The binder covered a long, mostly nonpolar face formed by helices of a two-pore domain potassium channel family protein from Actinomycetota. Aliphatic and aromatic side chains lined this surface, interrupted by glycines, and charged residues gathered at one end. All the structures and binding effects described here were predicted by computation, and none was measured.

The target sequence was: MDAEDRHAEDDRWDRSGGRVLMAAAFGILGIGTVAYHYLEGWGWIDALYFSTVALTTVGFGDLAPTKPITKLFTVGYLLTGIAIIGLYLDHRLRRARYRRARRHRK

The starting design, an 89-residue minibinder, was: SKKAVVVVAAVALLVGLGVVGAAADDDDDDDDDLEEVVKLSKELKDILKNPKKYSEEEILLKVIAFQLKVAAYVIKKVKKLEEKEEKKQ

The predicted pose of the binder on its target:
């Protein structure tokens, strides 16, 4: 009983990992928004929109880099950003499953 | 333009250092990936001091390398935290 109640303290590790992943996810989105605004001259909303669509691998294709320098940036950006976003979502889903499992156990 | 690339590099440097700072614990200092992040951050700082010495492509390649190493460090850090949780069970 007491050991199971102390499993709620796993929030400590979740907060540390969650903060790191959240900072990385919002940081990578911020980098993309600034980059596409300045490199392609898109409005701020379009730059944010493209960054989100690309990082979530939706890829509607309505906006795309046109300049070689933006394409070079995008290669590195997507490789790093998709990895970070994916890990963040996996971490969040694991927290949701863990909390659901505790409720079902009772 | 070079100005645009320099702005991108500056923002990437600030974000990357912030992420690494948030990920670094009190004594998490012997990681090779962290050492490389610090090295790349210094190289980016040097580029930002004298951007005329570098082409736009060179600057963005350094930004990409920095982003990759920051991501590697973050991934490794999260895996270490997950391993500690498993051992407590």
């Amino acid at each position: 009983m007491d050991a199971e109640d102390r499993h709620a303290e796993d929030d400590r590790w979740d907060r540390s990992g969650g903060r790191v992943l959240m900072a990385a996810a919002f940081g990578i989105l911020g980098i993309g928004t600034v980059a596409y605004h300045y490199l392609e001259g898109w409005g701020w909303i379009d730059a944010l929109y493209f960054s989100t669509v690309a990082l979530t691998t939706v890829g509607f294709g309505d906006l795309a880099p046109t300049k070689p320098i933006t394409k070079l940036f995008t290669v590195g950006y997507l490789l790093t950003g998709i990895a970070i976003i994916g890990l963040y979502l996996d971490h969040r889903l694991r927290r949701a499953r863990y909390r659901r499992a505790r409720r079902h156990r009772k | 333009s070079k100005k645009a690339v320099v702005v991108v590099a500056a923002v990437a440097l600030l974000v990357g250092l912030g992420v690494v700072g948030a990920a670094a614990d009190d004594d998490d200092d012997d990681d090779d990936d962290l050492e490389e992040v610090v090295k790349l951050s210094k190289e980016l700082k040097d580029i930002l001091k004298n951007p005329k010495k570098y082409s736009e492509e060179e600057i963005l390649l350094k930004v990409i390398a920095f982003q990759l190493k920051v991501a590697a460090y973050v991934i490794k850090k999260v895996k270490k935290l997950e391993e500690k949780e498993e051992k407590k069970q």

Binder helix 1 ran along the target from Y38 to V20, while binder helix 3 followed target I69, L72, G76, T80 and L87. Each mutant was made from the best design so far and compared with it, and its replacements were kept only if it came out ahead.

The first mutant, V8Y in binder helix 1, showed a predicted loss. The valine had nestled against target A35, L39 and F73, but with tyrosine the binder could not be placed reliably. The ring was probably too large for this site.

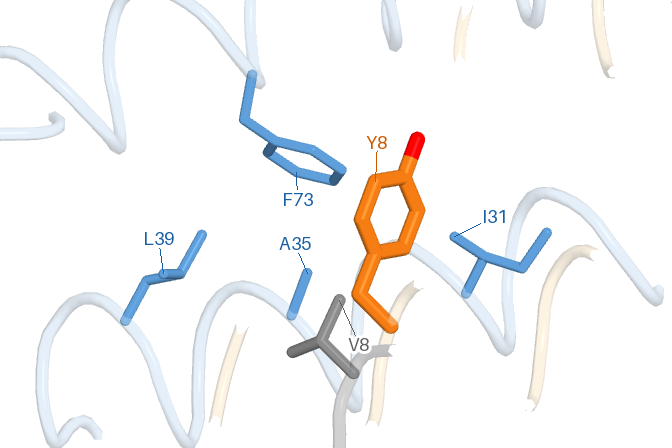
V8Y near target I31, A35, L39 and F73, with the old side chain gray, the new one orange and target residues blue. Only one of the repeated predictions is pictured each time, with dashes for its possible hydrogen bonds; some don't hold up in repeat predictions, and the text doesn't count them.

K88E, near the end of binder helix 3, left predicted affinity about the same. Neither side chain held a steady contact with the target, which may explain why reversing the charge mattered so little.

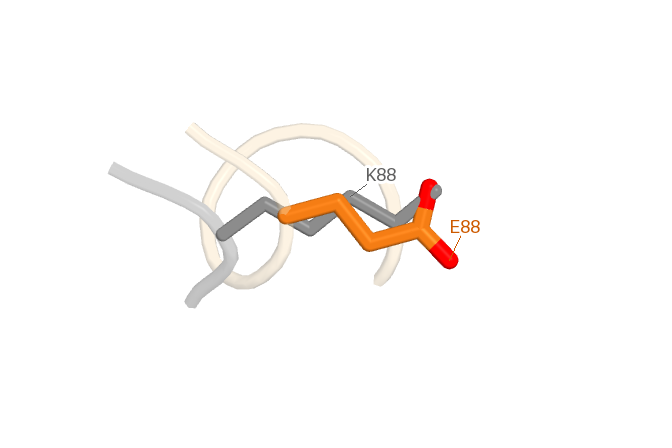
K88E, with the old binder overlaid on the new pose and no target residue near enough to draw.

V15I in helix 1 was also computed to be neutral. Isoleucine lay against target G27 and I31 as valine had, so its extra carbon found no new partner. Elsewhere, binder V11 lost touch with target I31, and binder Q67 with target T80.

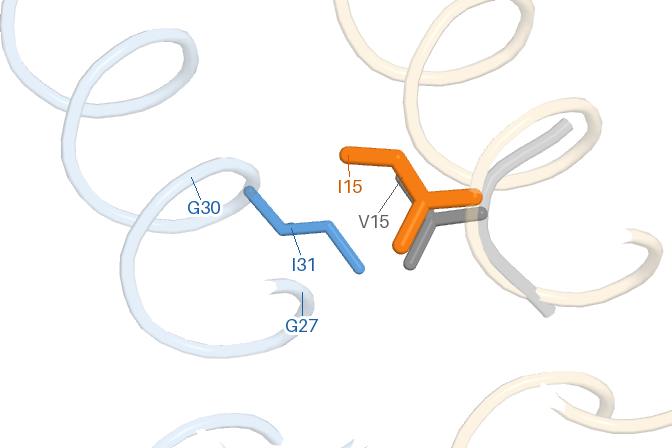
V15I beside target G27, G30 and I31.

With Q67M in helix 3, predicted affinity rose. Glutamine had rested on target T80, and methionine kept that contact while also reaching target I31. A flexible, nonpolar side chain probably suited the greasy space between the target's helices better than an amide did. This mutant became the best design so far.

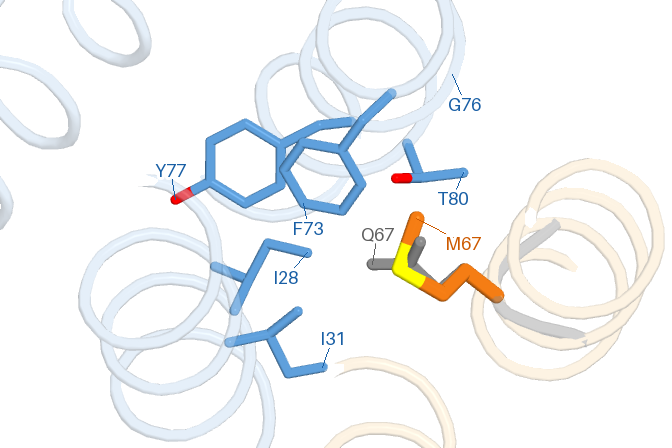
Q67M among target I28, I31, F73, G76, Y77 and T80.

Together, V15Y, L68F, L81I and E82D made little difference to the prediction. The new aromatic rings spread further, binder Y15 to target G30 and binder F68 to target L79. Meanwhile, packing replaced a backbone hydrogen bond between binder position 81 and target W13, and the shorter D82 lost the salt bridge that E82 had made with target R94. Gains and losses may have cancelled.

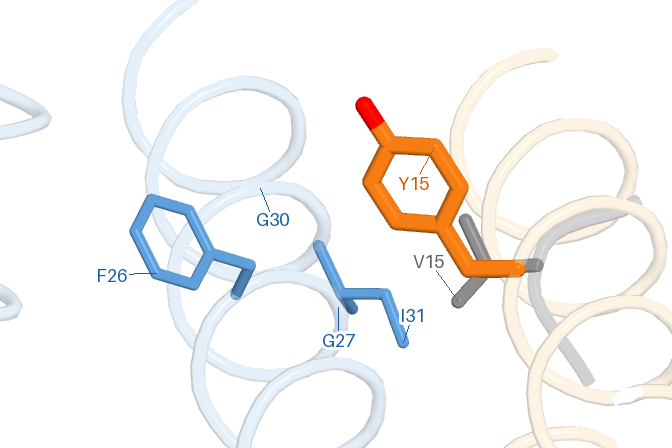
V15Y beside target F26, G27, G30 and I31.

The combination V7I, E56Q, L81W and E82A likewise came out level in the prediction. Binder I7 still lay on target Y38, while Q56 only grazed target I69. Binder W81 gave up the hydrogen bond to target W13 and settled on G17 and V20, and A82 made no lasting contact. The salt bridge to target R94 had again disappeared without a net cost.

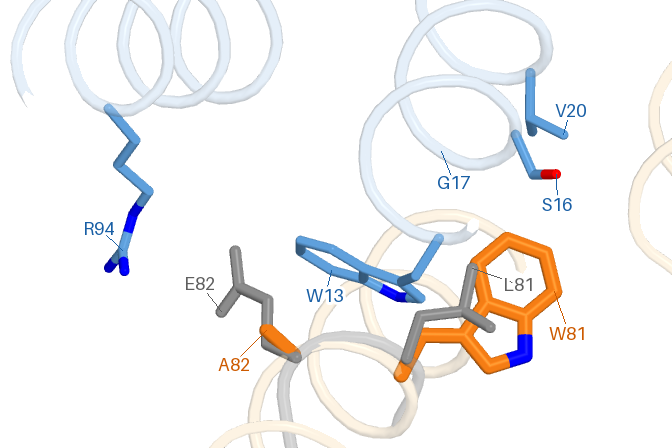
L81W and E82A near target W13, S16, G17, V20 and R94.

A4V, at the start of helix 1, produced a large predicted loss. Alanine had fitted against target Y38 and L39, whereas the valine mutant had no dependable bound arrangement. The helices probably approached too closely here to admit a branched side chain.

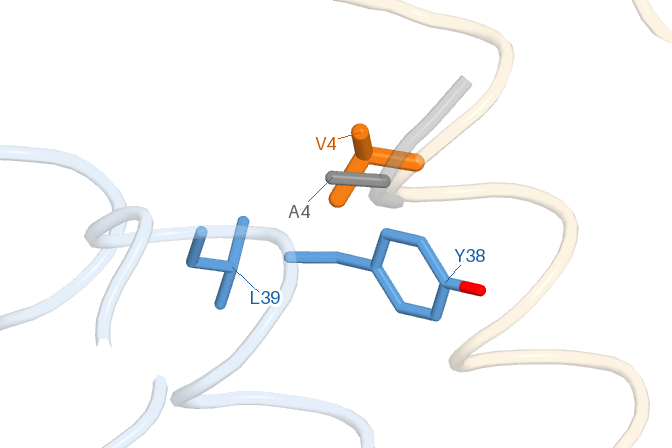
A4V beside target Y38 and L39.

I64N in helix 3 raised predicted affinity sharply. Isoleucine had packed against target L72 and G76. Asparagine stayed against G76 and formed a hydrogen bond to the backbone of L72. Glycine leaves the neighboring main chain exposed, which probably gave a short amide a polar partner within an otherwise oily surface. The fit also changed nearby: binder M67 gained target F73 and Y77, and binder A12 met target I31, although binder A4 lost target L39. This mutant became the best design so far.

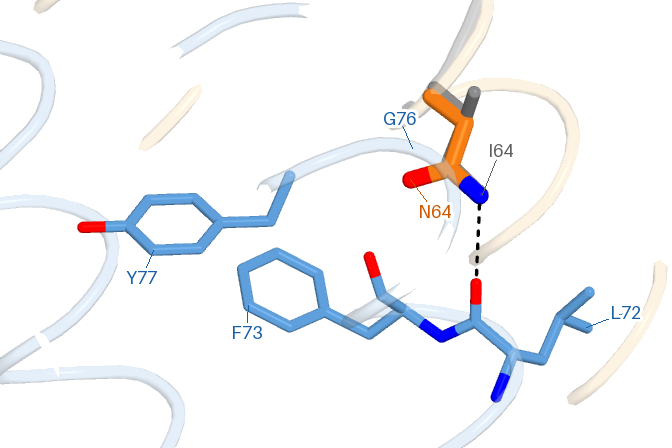
I64N among target L72, F73, G76 and Y77.

L61Y, about one turn away on helix 3, had no clear predicted effect. Tyrosine only brushed target L72, on which leucine had rested, but binder L60 picked up that contact and may have compensated.

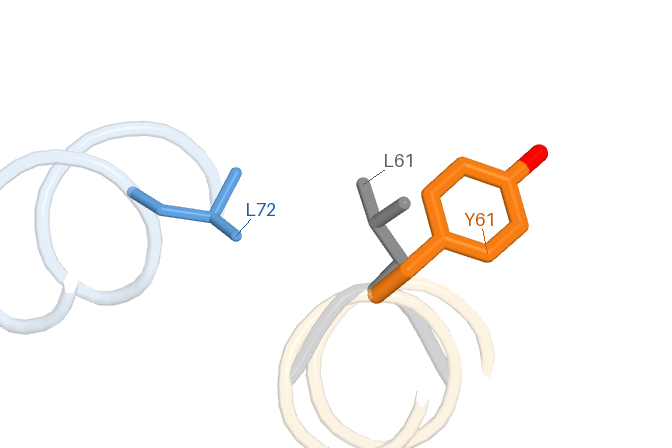
L61Y beside target L72.

Predicted affinity also held steady with L68I. Leucine had covered target L79 and T80, while isoleucine scarcely reached T80, suggesting that this packing contributed little.

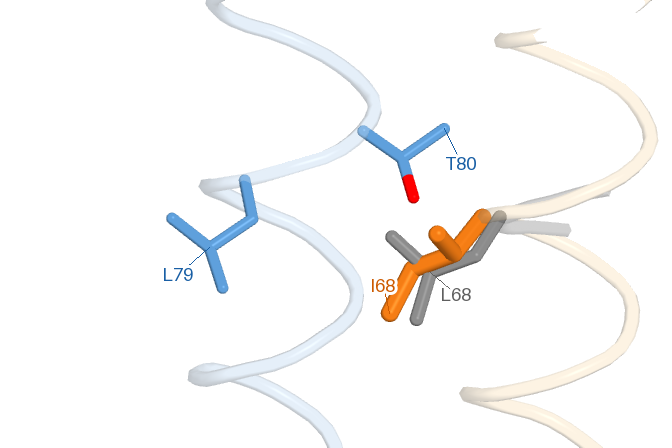
L68I beside target L79 and T80.

E85K, toward the end of helix 3, brought neither a predicted gain nor a loss. Glutamate had grazed target W13, and lysine grazed W13 and Y98. Neither formed a salt bridge, despite the acidic target residues nearby.

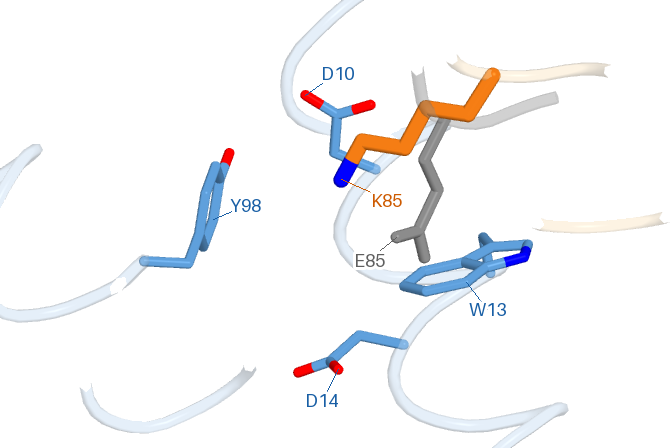
E85K near target D10, W13, D14 and Y98.

K88N was computed to be neutral. Where lysine had lacked a steady partner, asparagine formed a hydrogen bond to target D10, and binder E86 also paired with target R94. Such exposed polar contacts compete with water, which may be why they added so little.

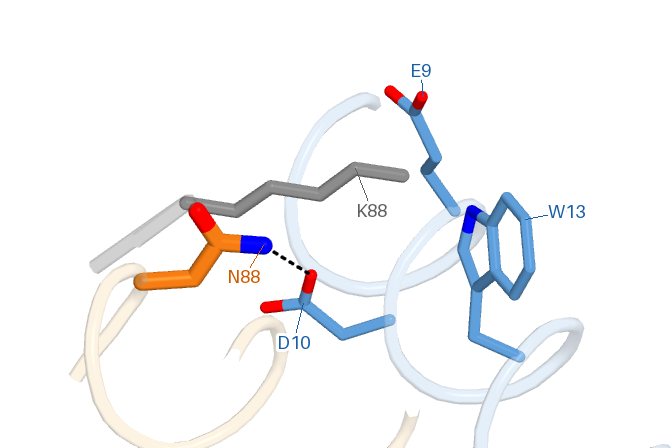
K88N near target E9, D10 and W13.

K88R left the prediction essentially unchanged as well. Arginine preserved the positive charge and, like lysine, found no stable hold on the target.

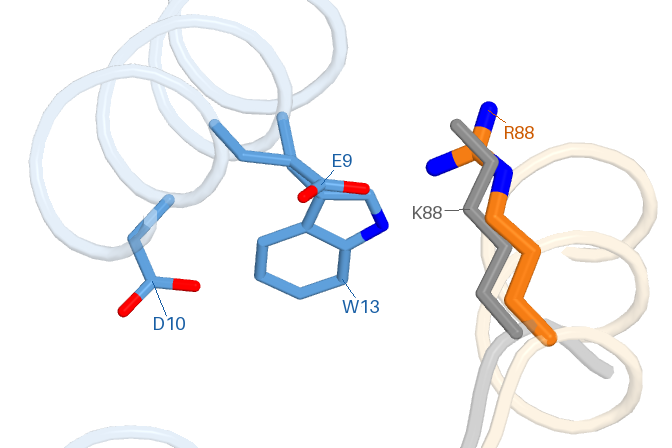
K88R near target E9, D10 and W13.

A mutant carrying A22I, D26A, L60V and E85A came out ahead in the prediction. Binder I22 packed on target V20, which alanine had barely reached, and V60 touched target L72 in addition to I69 and F73. Binder A26 and A85 made only glancing contacts, but these replacements removed negative charges near the target's acidic end, and binder K88 now formed a salt bridge with target E9. Better packing and reduced repulsion were both plausible, and no single replacement could be credited. All four were carried forward in the best design so far.

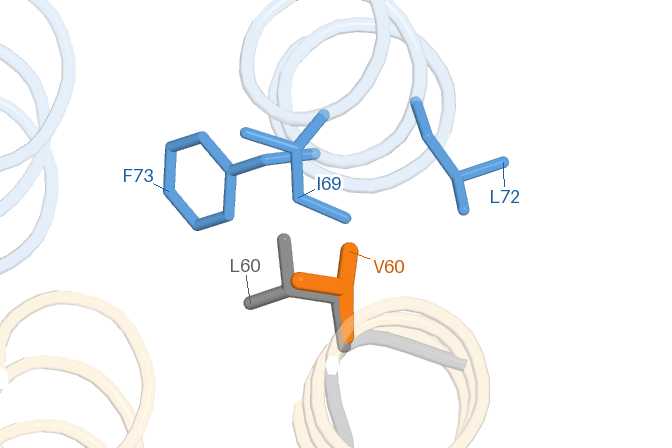
L60V among target I69, L72 and F73.

With A4T, V5A, V60Q and K88V, predicted affinity fell steeply. Binder T4 pressed on target L39 as well as Y38, A5 lost a faint hold on the target, and Q60 no longer reached target F73. Binder V88 exchanged the salt bridge for packing on target R6, E9 and D10. Threonine branches like valine, so crowding at binder position 4 was a reasonable suspect, although the other replacements could have contributed.

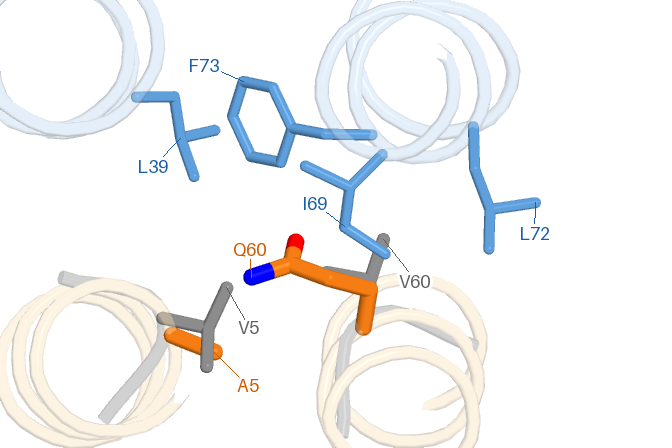
V60Q and V5A near target L39, I69, L72 and F73.

The set V15A, I22A, M67W and I75V was computed to be strongly unfavorable. The alanines withdrew from target G27 and V20, respectively, while binder V75 retained target L87. Binder W67 gained target G27, I28 and I84 but abandoned F73 and Y77, and binder V74, V78 and L81 each lost some packing. The bulky ring may have displaced helix 3, but its effect could not be separated from that of the smaller side chains.

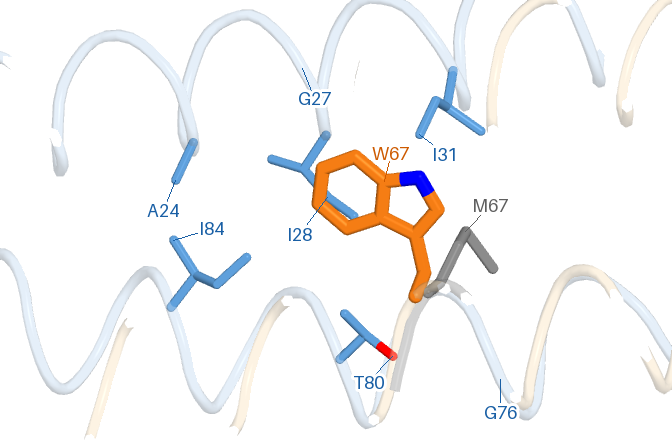
M67W among target A24, G27, I28, I31, G76, T80 and I84.

K88M scarcely altered predicted affinity. Methionine lay against target E9 and W13 but could not form the salt bridge, which suggested that this ion pair was dispensable.

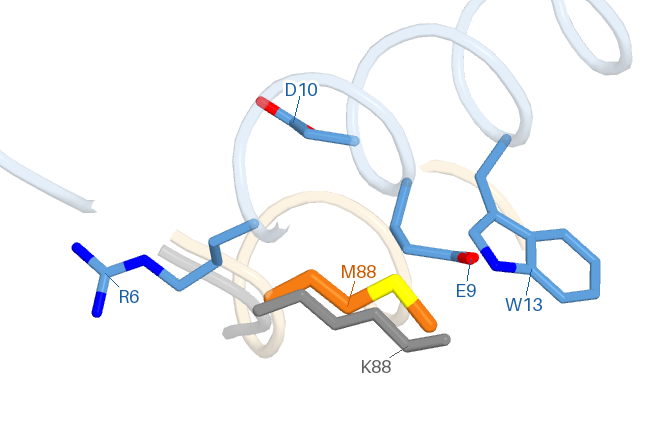
K88M near target R6, E9, D10 and W13.

A23S in binder helix 1 was expected neither to help nor to hurt. Both small side chains rested on target V20, and the added hydroxyl gained no hydrogen bond to the target.

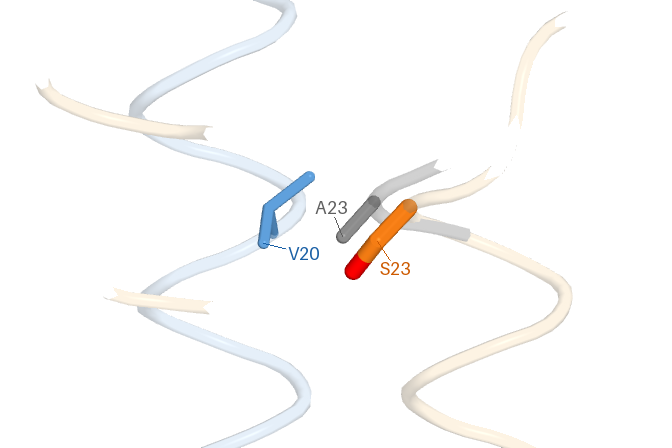
Binder A23S beside target V20.

Combining M67V, I75Q, K84M and A85V gave a predicted loss. Binder V67 kept only target T80, losing I31, F73 and Y77. Binder Q75 put an amide against nonpolar target L87, while M84 and V85 packed on target W13. Valine was probably too short to span the space methionine had filled, though this mutant did not isolate that effect.

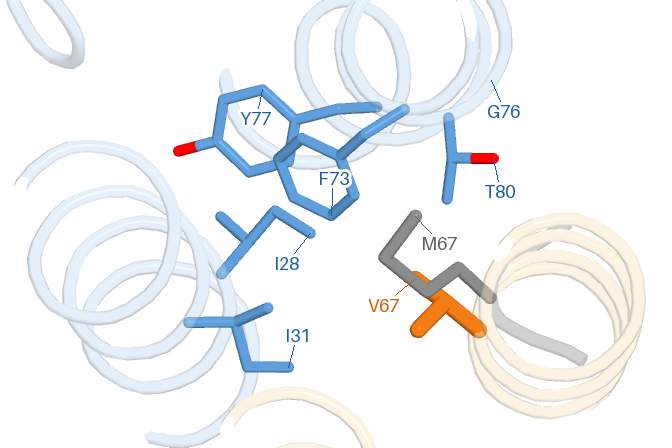
M67V among target I28, I31, F73, G76, Y77 and T80.

The best design overall carried A22I, D26A, L60V, I64N, M67 in place of Q67, and E85A. It was predicted to bind far better than the starting design, with a confidently modelled interface.

Its sequence was: SKKAVVVVAAVALLVGLGVVGIAADADDDDDDDLEEVVKLSKELKDILKNPKKYSEEEIVLKVNAFMLKVAAYVIKKVKKLEEKAEKKQ

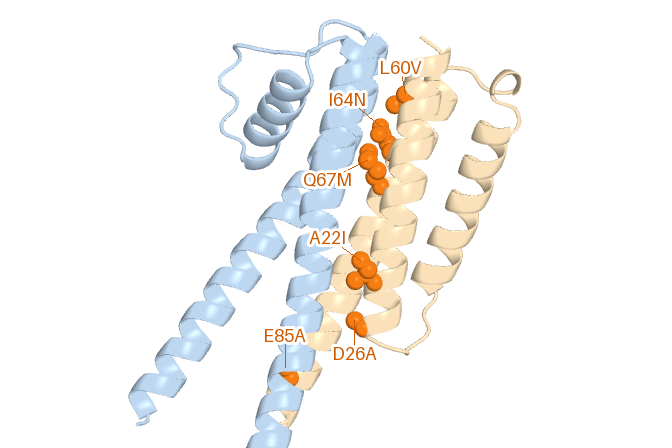
The final complex, with the target pale blue, the binder pale orange and side chains that differ from the start as orange spheres.

On this target, the predictions favored close packing along both contacting helices, together with a well-placed polar group. The clearest preferences lay in binder helix 3: asparagine at position 64, bonded to the backbone of target L72, and a long, flexible, nonpolar methionine at 67, reaching target I31, F73, Y77 and T80. In helix 1, they favored alanine at 4 against target Y38 and a compact valine at 8 against target A35, L39 and F73. Nonpolar residues at binder positions 22 and 60, and the removal of acids at 26 and 85, were supported only as a group.

The changes to avoid were branching at binder position 4, a large ring at 8 and, less certainly, a much bulkier or shorter residue at 67. Binder positions 61, 68 and 88 tolerated substitution, and extra polar contacts at the target's charged end brought no predicted gain on their own.